Biochemist: The target is the TRAM domain of RimO, the ribosomal protein uS12 methylthiotransferase, from Flavobacterium psychrophilum. The binder is an antibody Fv, numbered sequentially along each chain.

Target: QEKLGQTFRCIIDRKEGGHFVGRTEFDSPDVDNEVLIDATKHYVKTGEFVNIKIIEATEFDLYGEPA

Starting antibody: VH: EVQLVQSGAEVKKPGSSVKVSCKASGYTFTKYAISWVRQAPGQGLEWMGEILPEDGSAYYAQKFQGRVTITADESTSTAYMELSSLRSEDTAVYYCARVYLSFYEIDYWGQGTLVTVSS VL: NFMLTQPHSVSESPGKTVTISCTRSSGSIGRSFVQWYQQRPGSAPTTVIYRSNKRPSGVPDRFSGSIDSSSNSASLTISGLKTEDEADYYCQSSDRSLKAIVFGGGTKLTVL

Co-folded model of the target and the binder:
């Protein structure tokens, strides 16, 4: 919730269906939220860091777009 | 103005197939998914599957796997749903619906196509 | 797969408030966004709530949506009921891992 509107440097781990999935560079791998990016609207390269603006969140996941 | 205009009503015999079209206009066709949702008389909404027109990927509800094929023609901005081996239980109104895939939300619905399966 | 369970019907008098529940059978209701659709007889559904608690333009502010983690449910609340609100209402969520949209069974709202 407090992350809405902020931009984080995220590493992109994989593509699942219609989304790219990553995590912020500051998150612990096992306990922190995943960051989802709509693959029909954006392209990001897996394995690379990308600056991602957070536009929505659920209880478990963040949704963002390249900044 | 976003519009989804579906093909007209159909009467089919058991064992046959039906193909319903959904012509999209007013937006960039590849930026949204199209879902197909049916509703039998007096019943609720039932998701059948969807297509991502940008790459042609289609996803199907388990109940319909093997009987439904969903396709899209980017050049005509038209999605299609074909249901085979029709049974009387397949009598329903079939809707196409635009999905804002970012959040899996439907924002526009077609007018519906009644498919009646009777002998 | 999870199911979304809604009451089959609810009724209430004009001017009053009704709440329609949408309970998720497995996994957290907060895992995905919940949408609500209104369907009048003979018409296609229309969105009244998206992303759990937001209203599209043109939907009166007497429609509101919420999530309750303790009961694992979403709710659509309609205050100041009008006879025009009489319709079927469906909740909808999604399963990211199965790439599937899930609808609740629907609730018939009668305004007496």
């Amino acid at each position: 919730q407090e992350k809405l509107g902020q931009t984080f440097r995220c590493i992109i781990d994989r593509k699942e269906g219609g989304h790219f999935v990553g995590r912020t560079e500051f998150d612990s791998p096992d306990v922190d939220n995943e960051v989802l990016i709509d693959a029909t609207k954006h392209y990001v390269k897996t394995g690379e860091f990308v600056n991602i603006k957070i536009i929505e969140a659920t209880e478990f996941d963040l949704y963002g777009e390249p900044a | 103005e976003v519009q989804l205009v579906q093909s007209g009503a159909e009467v089919k015999k058991p064992g046959s197939s039906v193909k319903v079209s959904c012509k999209a206009s007013g937006y960039t066709f590849t930026k949204y998914a199209i879902s197909w949702v049916r509703q039998a008389p007096g019943q609720g909404l039932e998701w059948m599957g969807e297509i991502l027109p940008e790459d042609g990927s289609a996803y199907y509800a388990q109940k319909f796997q093997g009987r439904v094929t969903i396709t899209a023609d980017e050049s005509t901005s038209t999605a299609y749903m074909e249901l085979s081996s029709l049974r009387s239980e397949d009598t329903a109104v079939y809707y196409c619906a635009r999905v804002y895939l970012s959040f899996y939300e439907i924002d526009y619905w077609g007018q519906g196509t009644l498919v009646t399966v009777s002998s | 797969n999870f199911m979304l369970t809604q009451p089959h019907s609810v009724s209430e008098s004009p001017g009053k408030t009704v709440t329609i529940s949408c309970t998720r059978s497995s996994g957290s209701i907060g895992r995905s966004f919940v949408q609500w659709y209104q369907q009048r007889p003979g018409s296609a559904p229309t969105t009244v709530i998206y992303r759990s608690n937001k209203r599209p333009s043109g939907v009166p502010d007497r429609f509101s949506g919420s999530i309750d983690s303790s009961s694992n449910s979403a709710s659509l609340t309609i205050s100041g009921l009008k006879t025009e609100d009489e319709a079927d209402y469906y909740c909808q969520s999604s399963d990211r891992s199965l790439k599937a949209i899930v609808f609740g069974g629907g609730t018939k709202l009668t305004v007496l």

Where is the site?

Structural biologist: It spans strands and loops rich in acidic residues, including E16, E34, D38, E56 and D61, alongside H19, K41, F60 and Y63. Antibody residues carry the label heavy or light; the rest are the target's. Every structure here is modeled, and every binding verdict is a prediction drawn from the modeled interface, not a measurement.

Biochemist: What do light K54F and light R96Y do?

Structural biologist: This mutant is expected to be a far weaker binder than the start. Light K54 originally forms a salt bridge with E56, and light R96 with E16, E34 and D61. The mutant has no reliable pose, but losing two positive charges beside these acids is a likely cause.

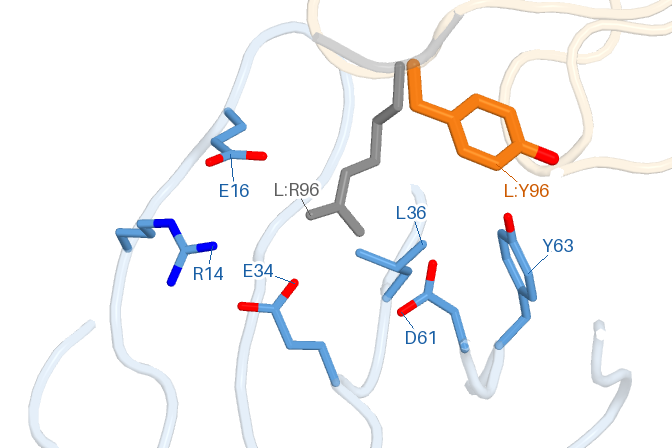
Light R96Y overlaid on the earlier pose near E16, E34 and D61, with the old side chain gray, the new one orange and target residues blue. Here and below, any dashes link polar atoms that lie close in one sampled model; the discussion ignores those that don't recur across predictions.

Biochemist: And light F33W with light R96S?

Structural biologist: Again, a much weaker binder is expected. Light F33 lies against E56, A57, T58 and Y63. The new contacts are uncertain, though tryptophan may crowd that patch, and serine cannot replace arginine's salt bridges.

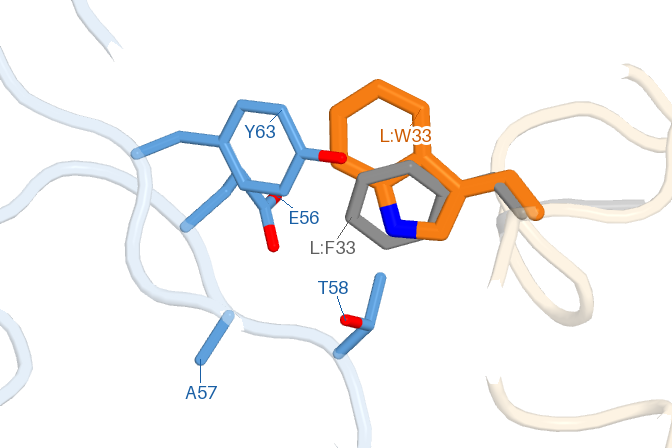
Light F33W overlaid on the earlier pose, with E56, A57, T58 and Y63.

Biochemist: How about heavy L101K and light S28Y?

Structural biologist: That pair is expected to make a far weaker binder. Heavy L101 rests on G18, while light S28 hydrogen-bonds to E59 and touches F60. Added charge or bulk might disturb these contacts, but the mutant cannot be placed confidently.

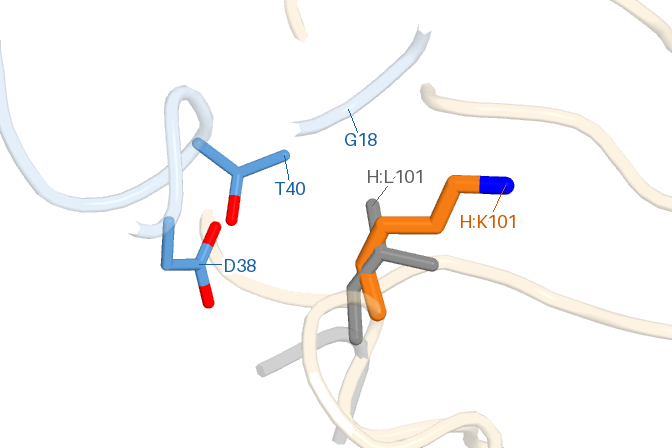
Heavy L101K overlaid on the earlier pose, with G18, D38 and T40.

Biochemist: Heavy Y100L with light R31T?

Structural biologist: It is expected to be a weaker binder than the start. Heavy Y100 leans on K41, and light R31 lies against F60 while pairing with D61. The new pose is unclear, but short, neutral threonine cannot keep that salt bridge.

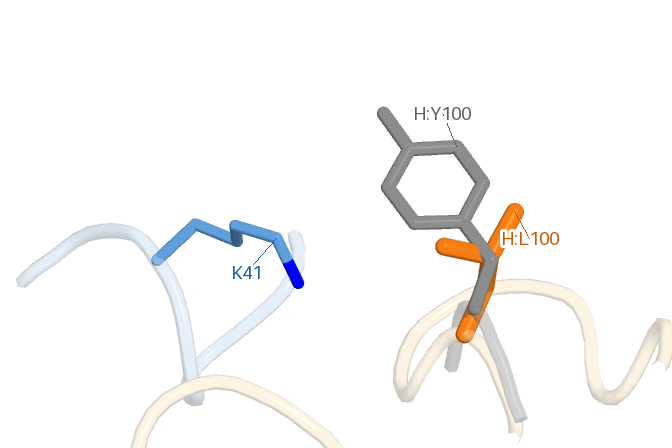
Heavy Y100L overlaid on the earlier pose beside K41.

Biochemist: What follows from heavy Y104F and light F33P?

Structural biologist: Expect a far weaker binder, with no dependable pose. Phenylalanine retains the ring that heavy Y104 sets against H19. Proline seems more disruptive, since it removes the aromatic contact at light 33 and constrains the backbone.

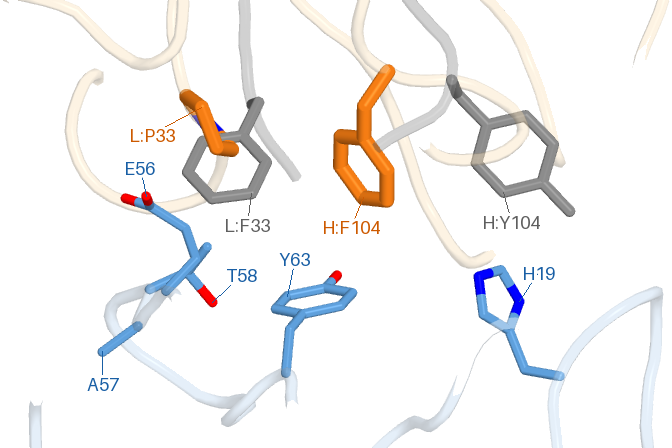
Light F33P and heavy Y104F, with H19, E56, A57, T58 and Y63.

Biochemist: And heavy S102D plus light R31Y?

Structural biologist: This too is expected to be a much weaker binder. Heavy S102 hydrogen-bonds to D38 through both side chain and backbone. Aspartate could repel D38, and tyrosine at light 31 offers D61 no countercharge, though the resulting geometry is unresolved.

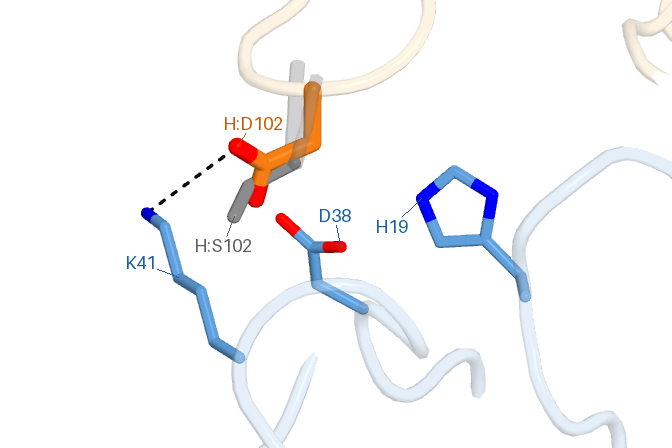
Heavy S102D, with H19, D38 and K41.

Biochemist: What about heavy Y100W and light F33Y?

Structural biologist: The expectation is a weaker binder. The original rings meet K41 and the patch around A57, respectively. Both replacements stay aromatic, and without a trustworthy pose the contacts don't explain the decline.

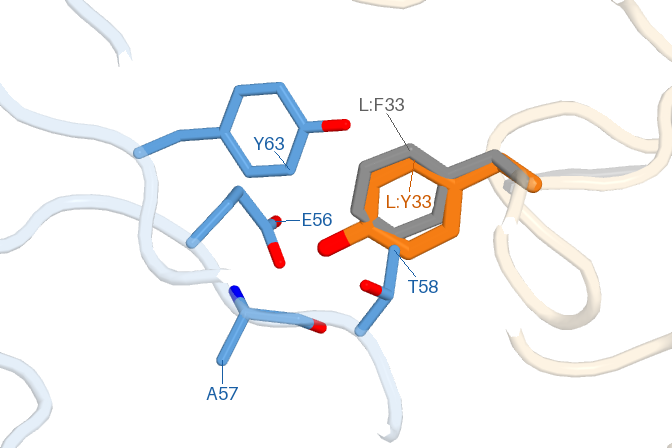
Light F33Y overlaid on the earlier pose, with E56, A57, T58 and Y63.

Biochemist: Light R31L together with light F33L?

Structural biologist: A far weaker binder is expected. Between them, the original residues cover much of the stretch from E56 to Y63. Their replacements cannot be located reliably, but leucine supplies neither a charge for D61 nor a flat ring for packing.

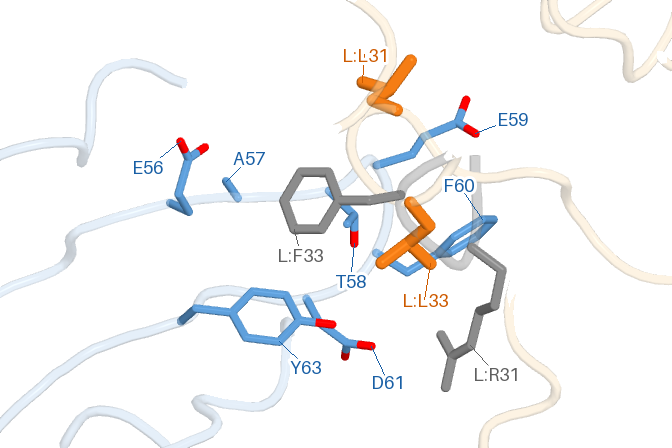
Light R31L and light F33L overlaid on the earlier pose, with E56, F60, D61 and Y63.

Biochemist: How do heavy Y100D and heavy Y104F fare?

Structural biologist: This mutant is expected to be a stronger binder than the start and becomes the best design so far, so both mutations carry forward. Heavy D100 replaces packing against K41 with a salt bridge, while heavy F104 stays against H19. Heavy E54 also gains a salt bridge to K15. These pairings may outweigh the costs: heavy D100 sits near the like-charged D38, heavy L52 leaves T40, and heavy S102 loses its backbone hydrogen bond to H19.

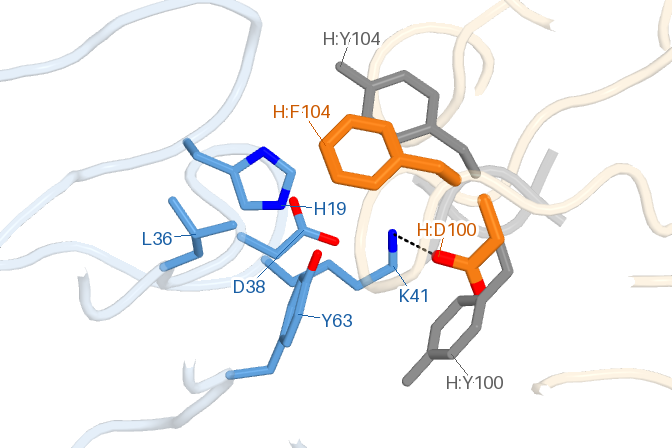
Heavy Y100D and heavy Y104F, with H19, D38 and K41.

Biochemist: On that background, what about heavy T30S and light R31F?

Structural biologist: They are expected to give a far weaker binder. Heavy T30 only grazes T40, whereas light R31 now makes a backbone hydrogen bond to T58 and lies against F60. That makes the arginine the likelier loss, although no convincing pose emerges.

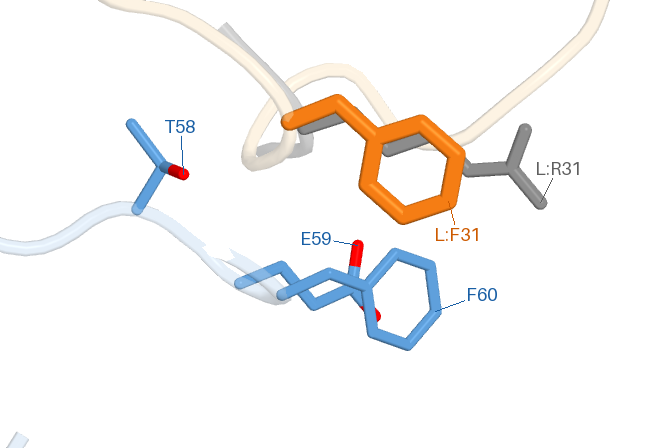
Light R31F overlaid on the earlier pose, with T58, E59 and F60.

Biochemist: And heavy F103N with light R31H?

Structural biologist: Against the best design so far, expect a much weaker binder. Heavy F103 nestles against I55, E56 and Y63. Small, polar asparagine probably covers that surface poorly, and histidine lacks arginine's reach beside F60. The new arrangement remains uncertain.

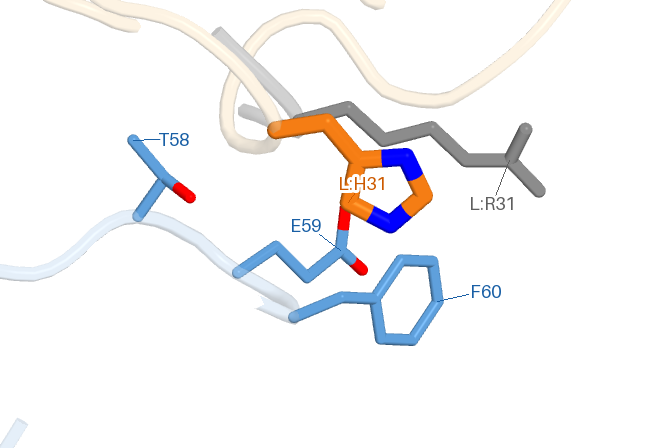
Light R31H overlaid on the earlier pose, with T58, E59 and F60.

Biochemist: Heavy F103L plus light G30R?

Structural biologist: It is expected to be about as strong a binder, and neither mutation is kept. Heavy L103 loses I55 but still meets E56 and Y63, while heavy L101 gains packing against H19. Light R30 preserves glycine's hydrogen bond with E59, which joins two backbones and needs no particular side chain.

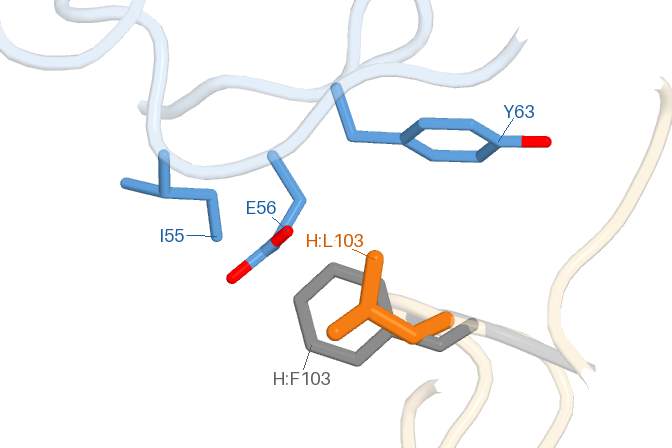
Heavy F103L, with I55, E56 and Y63.

Biochemist: What happens with light S28G and light R96Y?

Structural biologist: The mutant is expected to be a far weaker binder. Its placement is doubtful, but glycine lacks the hydroxyl that bonds to E59, and tyrosine cannot reproduce the salt bridges to E16, E34 and D61.

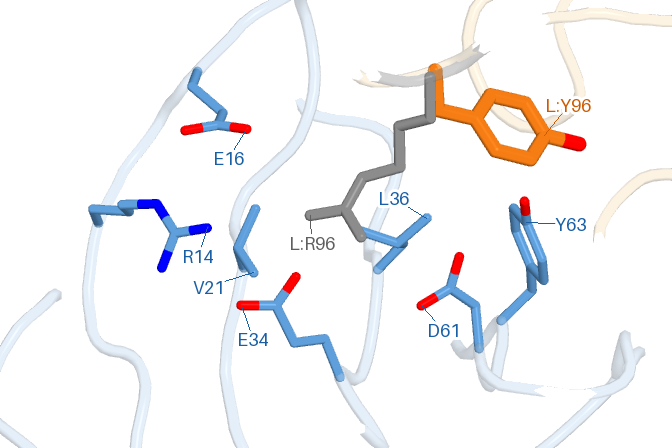
Light R96Y overlaid on the earlier pose, with E16, E34, L36 and D61.

Biochemist: How about heavy E54V and light S52N?

Structural biologist: A stronger binder is expected, so both join the best design so far. Heavy E54 pairs with K15 and rests on T40; valine gives up the salt bridge and only brushes T40. Light 52 has no lasting target contact before or after. The contacts don't account for this gain.

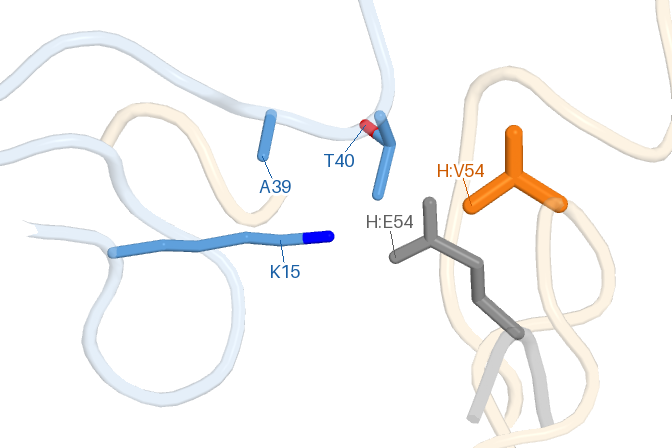
Heavy E54V, with K15, A39 and T40.

Biochemist: And heavy T30S with light S28L?

Structural biologist: That is expected to be a weaker binder. Heavy 30 loses its faint touch on T40, while light 28 stays against F60. Elsewhere, heavy S102 and light S69 gain hydrogen bonds to H19 and E59, respectively. However, heavy K31 stops packing against K41 and light R96 loses its bridge to E16, which may matter more.

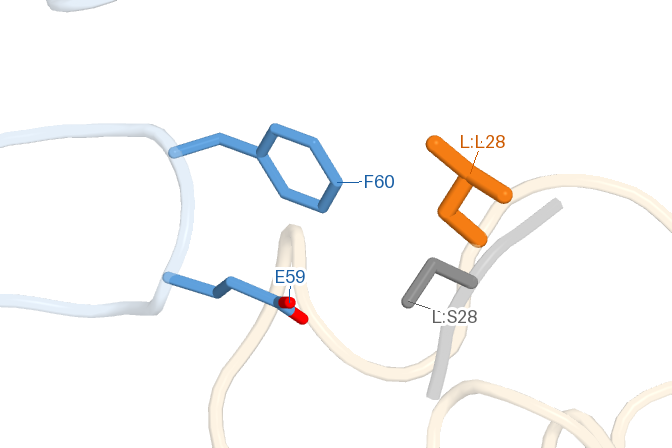
Light S28L, with E59 and F60.

Biochemist: What do heavy L52I and light R96Q do?

Structural biologist: Together they are expected to make a weaker binder. Heavy 52 goes from packing against T40 to skimming G18 and T40. Light Q96 only grazes L36, D61 and Y63. Relieving arginine's repulsion with R14 apparently fails to make up for the lost salt bridges and looser packing.

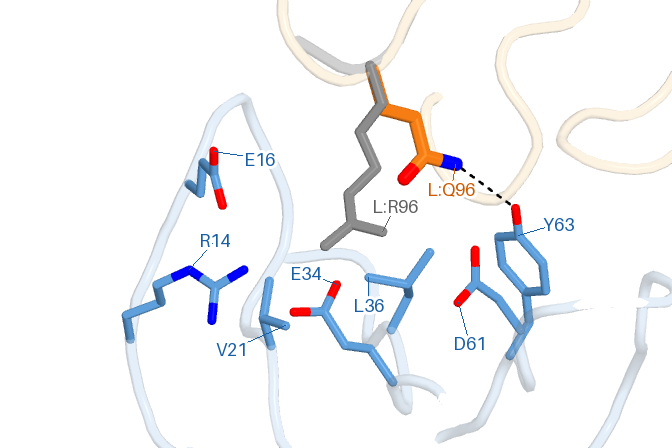
Light R96Q, with R14, E16, E34, L36 and D61.

Biochemist: Heavy Y32N with heavy S102I?

Structural biologist: Here too, expect a weaker binder. Heavy 32 loses its contact with K41. Heavy I102 presses against H19, D38 and Y63 but lacks serine's hydrogen bonds to D38, and heavy K31 and heavy L101 lose backbone hydrogen bonds too. Nonpolar bulk is probably a poor exchange for a hydroxyl beside a carboxylate.

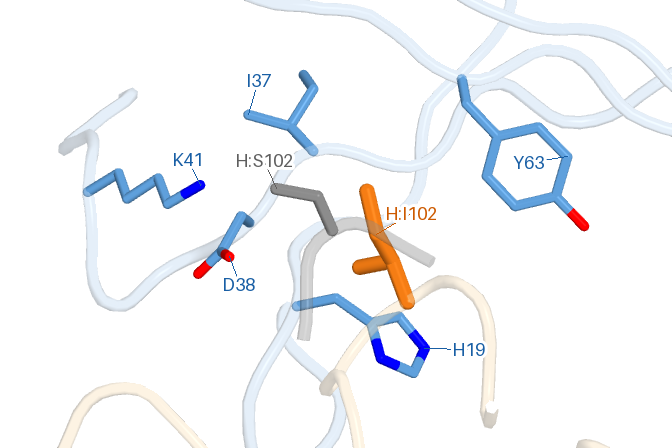
Heavy S102I, with H19, D38 and Y63.

Biochemist: And heavy F103Y with light K99H?

Structural biologist: This mutant is expected to be a stronger binder than the best design so far, and both mutations stay. Heavy Y103 keeps E56 and Y63 but loses I55. Light 99 goes from packing against G17 to brushing G17 and G18. The benefit may be indirect, since heavy L101 gains packing against G18 and heavy S102 regains its backbone hydrogen bond to H19. Neither mutation can be credited alone.

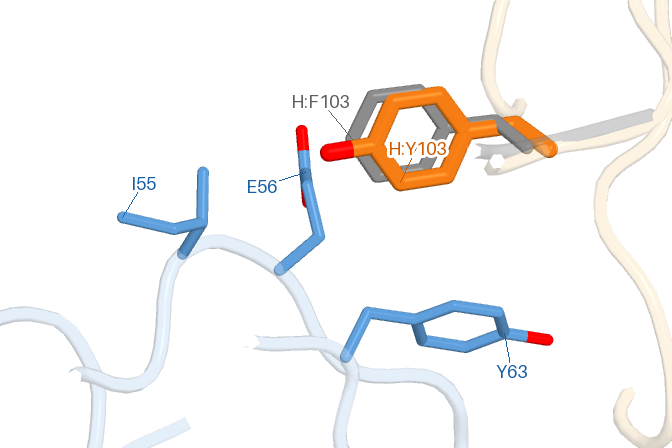
Heavy F103Y, with I55, E56 and Y63.

Biochemist: Which design ranks highest overall?

Structural biologist: The one combining heavy E54V, Y100D, F103Y and Y104F with light S52N and K99H. It is expected to be a far stronger binder than the start, with moderate confidence in its modeled interface.

Its sequence: VH: EVQLVQSGAEVKKPGSSVKVSCKASGYTFTKYAISWVRQAPGQGLEWMGEILPVDGSAYYAQKFQGRVTITADESTSTAYMELSSLRSEDTAVYYCARVDLSYFEIDYWGQGTLVTVSS VL: NFMLTQPHSVSESPGKTVTISCTRSSGSIGRSFVQWYQQRPGSAPTTVIYRNNKRPSGVPDRFSGSIDSSSNSASLTISGLKTEDEADYYCQSSDRSLHAIVFGGGTKLTVL

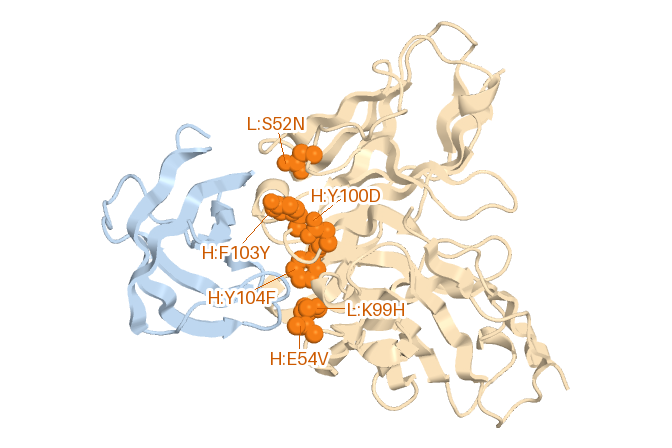
The whole final complex, with the target pale blue, the antibody pale orange and side chains that differ from the start as orange spheres.

Biochemist: So what does this target want from a binder?

Structural biologist: The predictions favor positive light-chain residues facing its acids: light R96 for E16, E34 and D61, light R31 for D61 and the ring of F60, and light R51 and light K54 for E56. They also favor phenylalanine at light 33, against A57 and its neighbors.

In the third heavy-chain binding loop, they favor aspartate at heavy 100 facing K41, leucine at heavy 101 against G18, and serine at heavy 102 bonding to D38. Heavy 103 suits a ring, or perhaps leucine, against E56 and Y63, and heavy 104 a ring against H19.

They argue against replacing light R31, light F33 or light R96, or putting an acid or nonpolar bulk at heavy 102. Because the mutations all come in pairs, each preference at a single position remains an inference.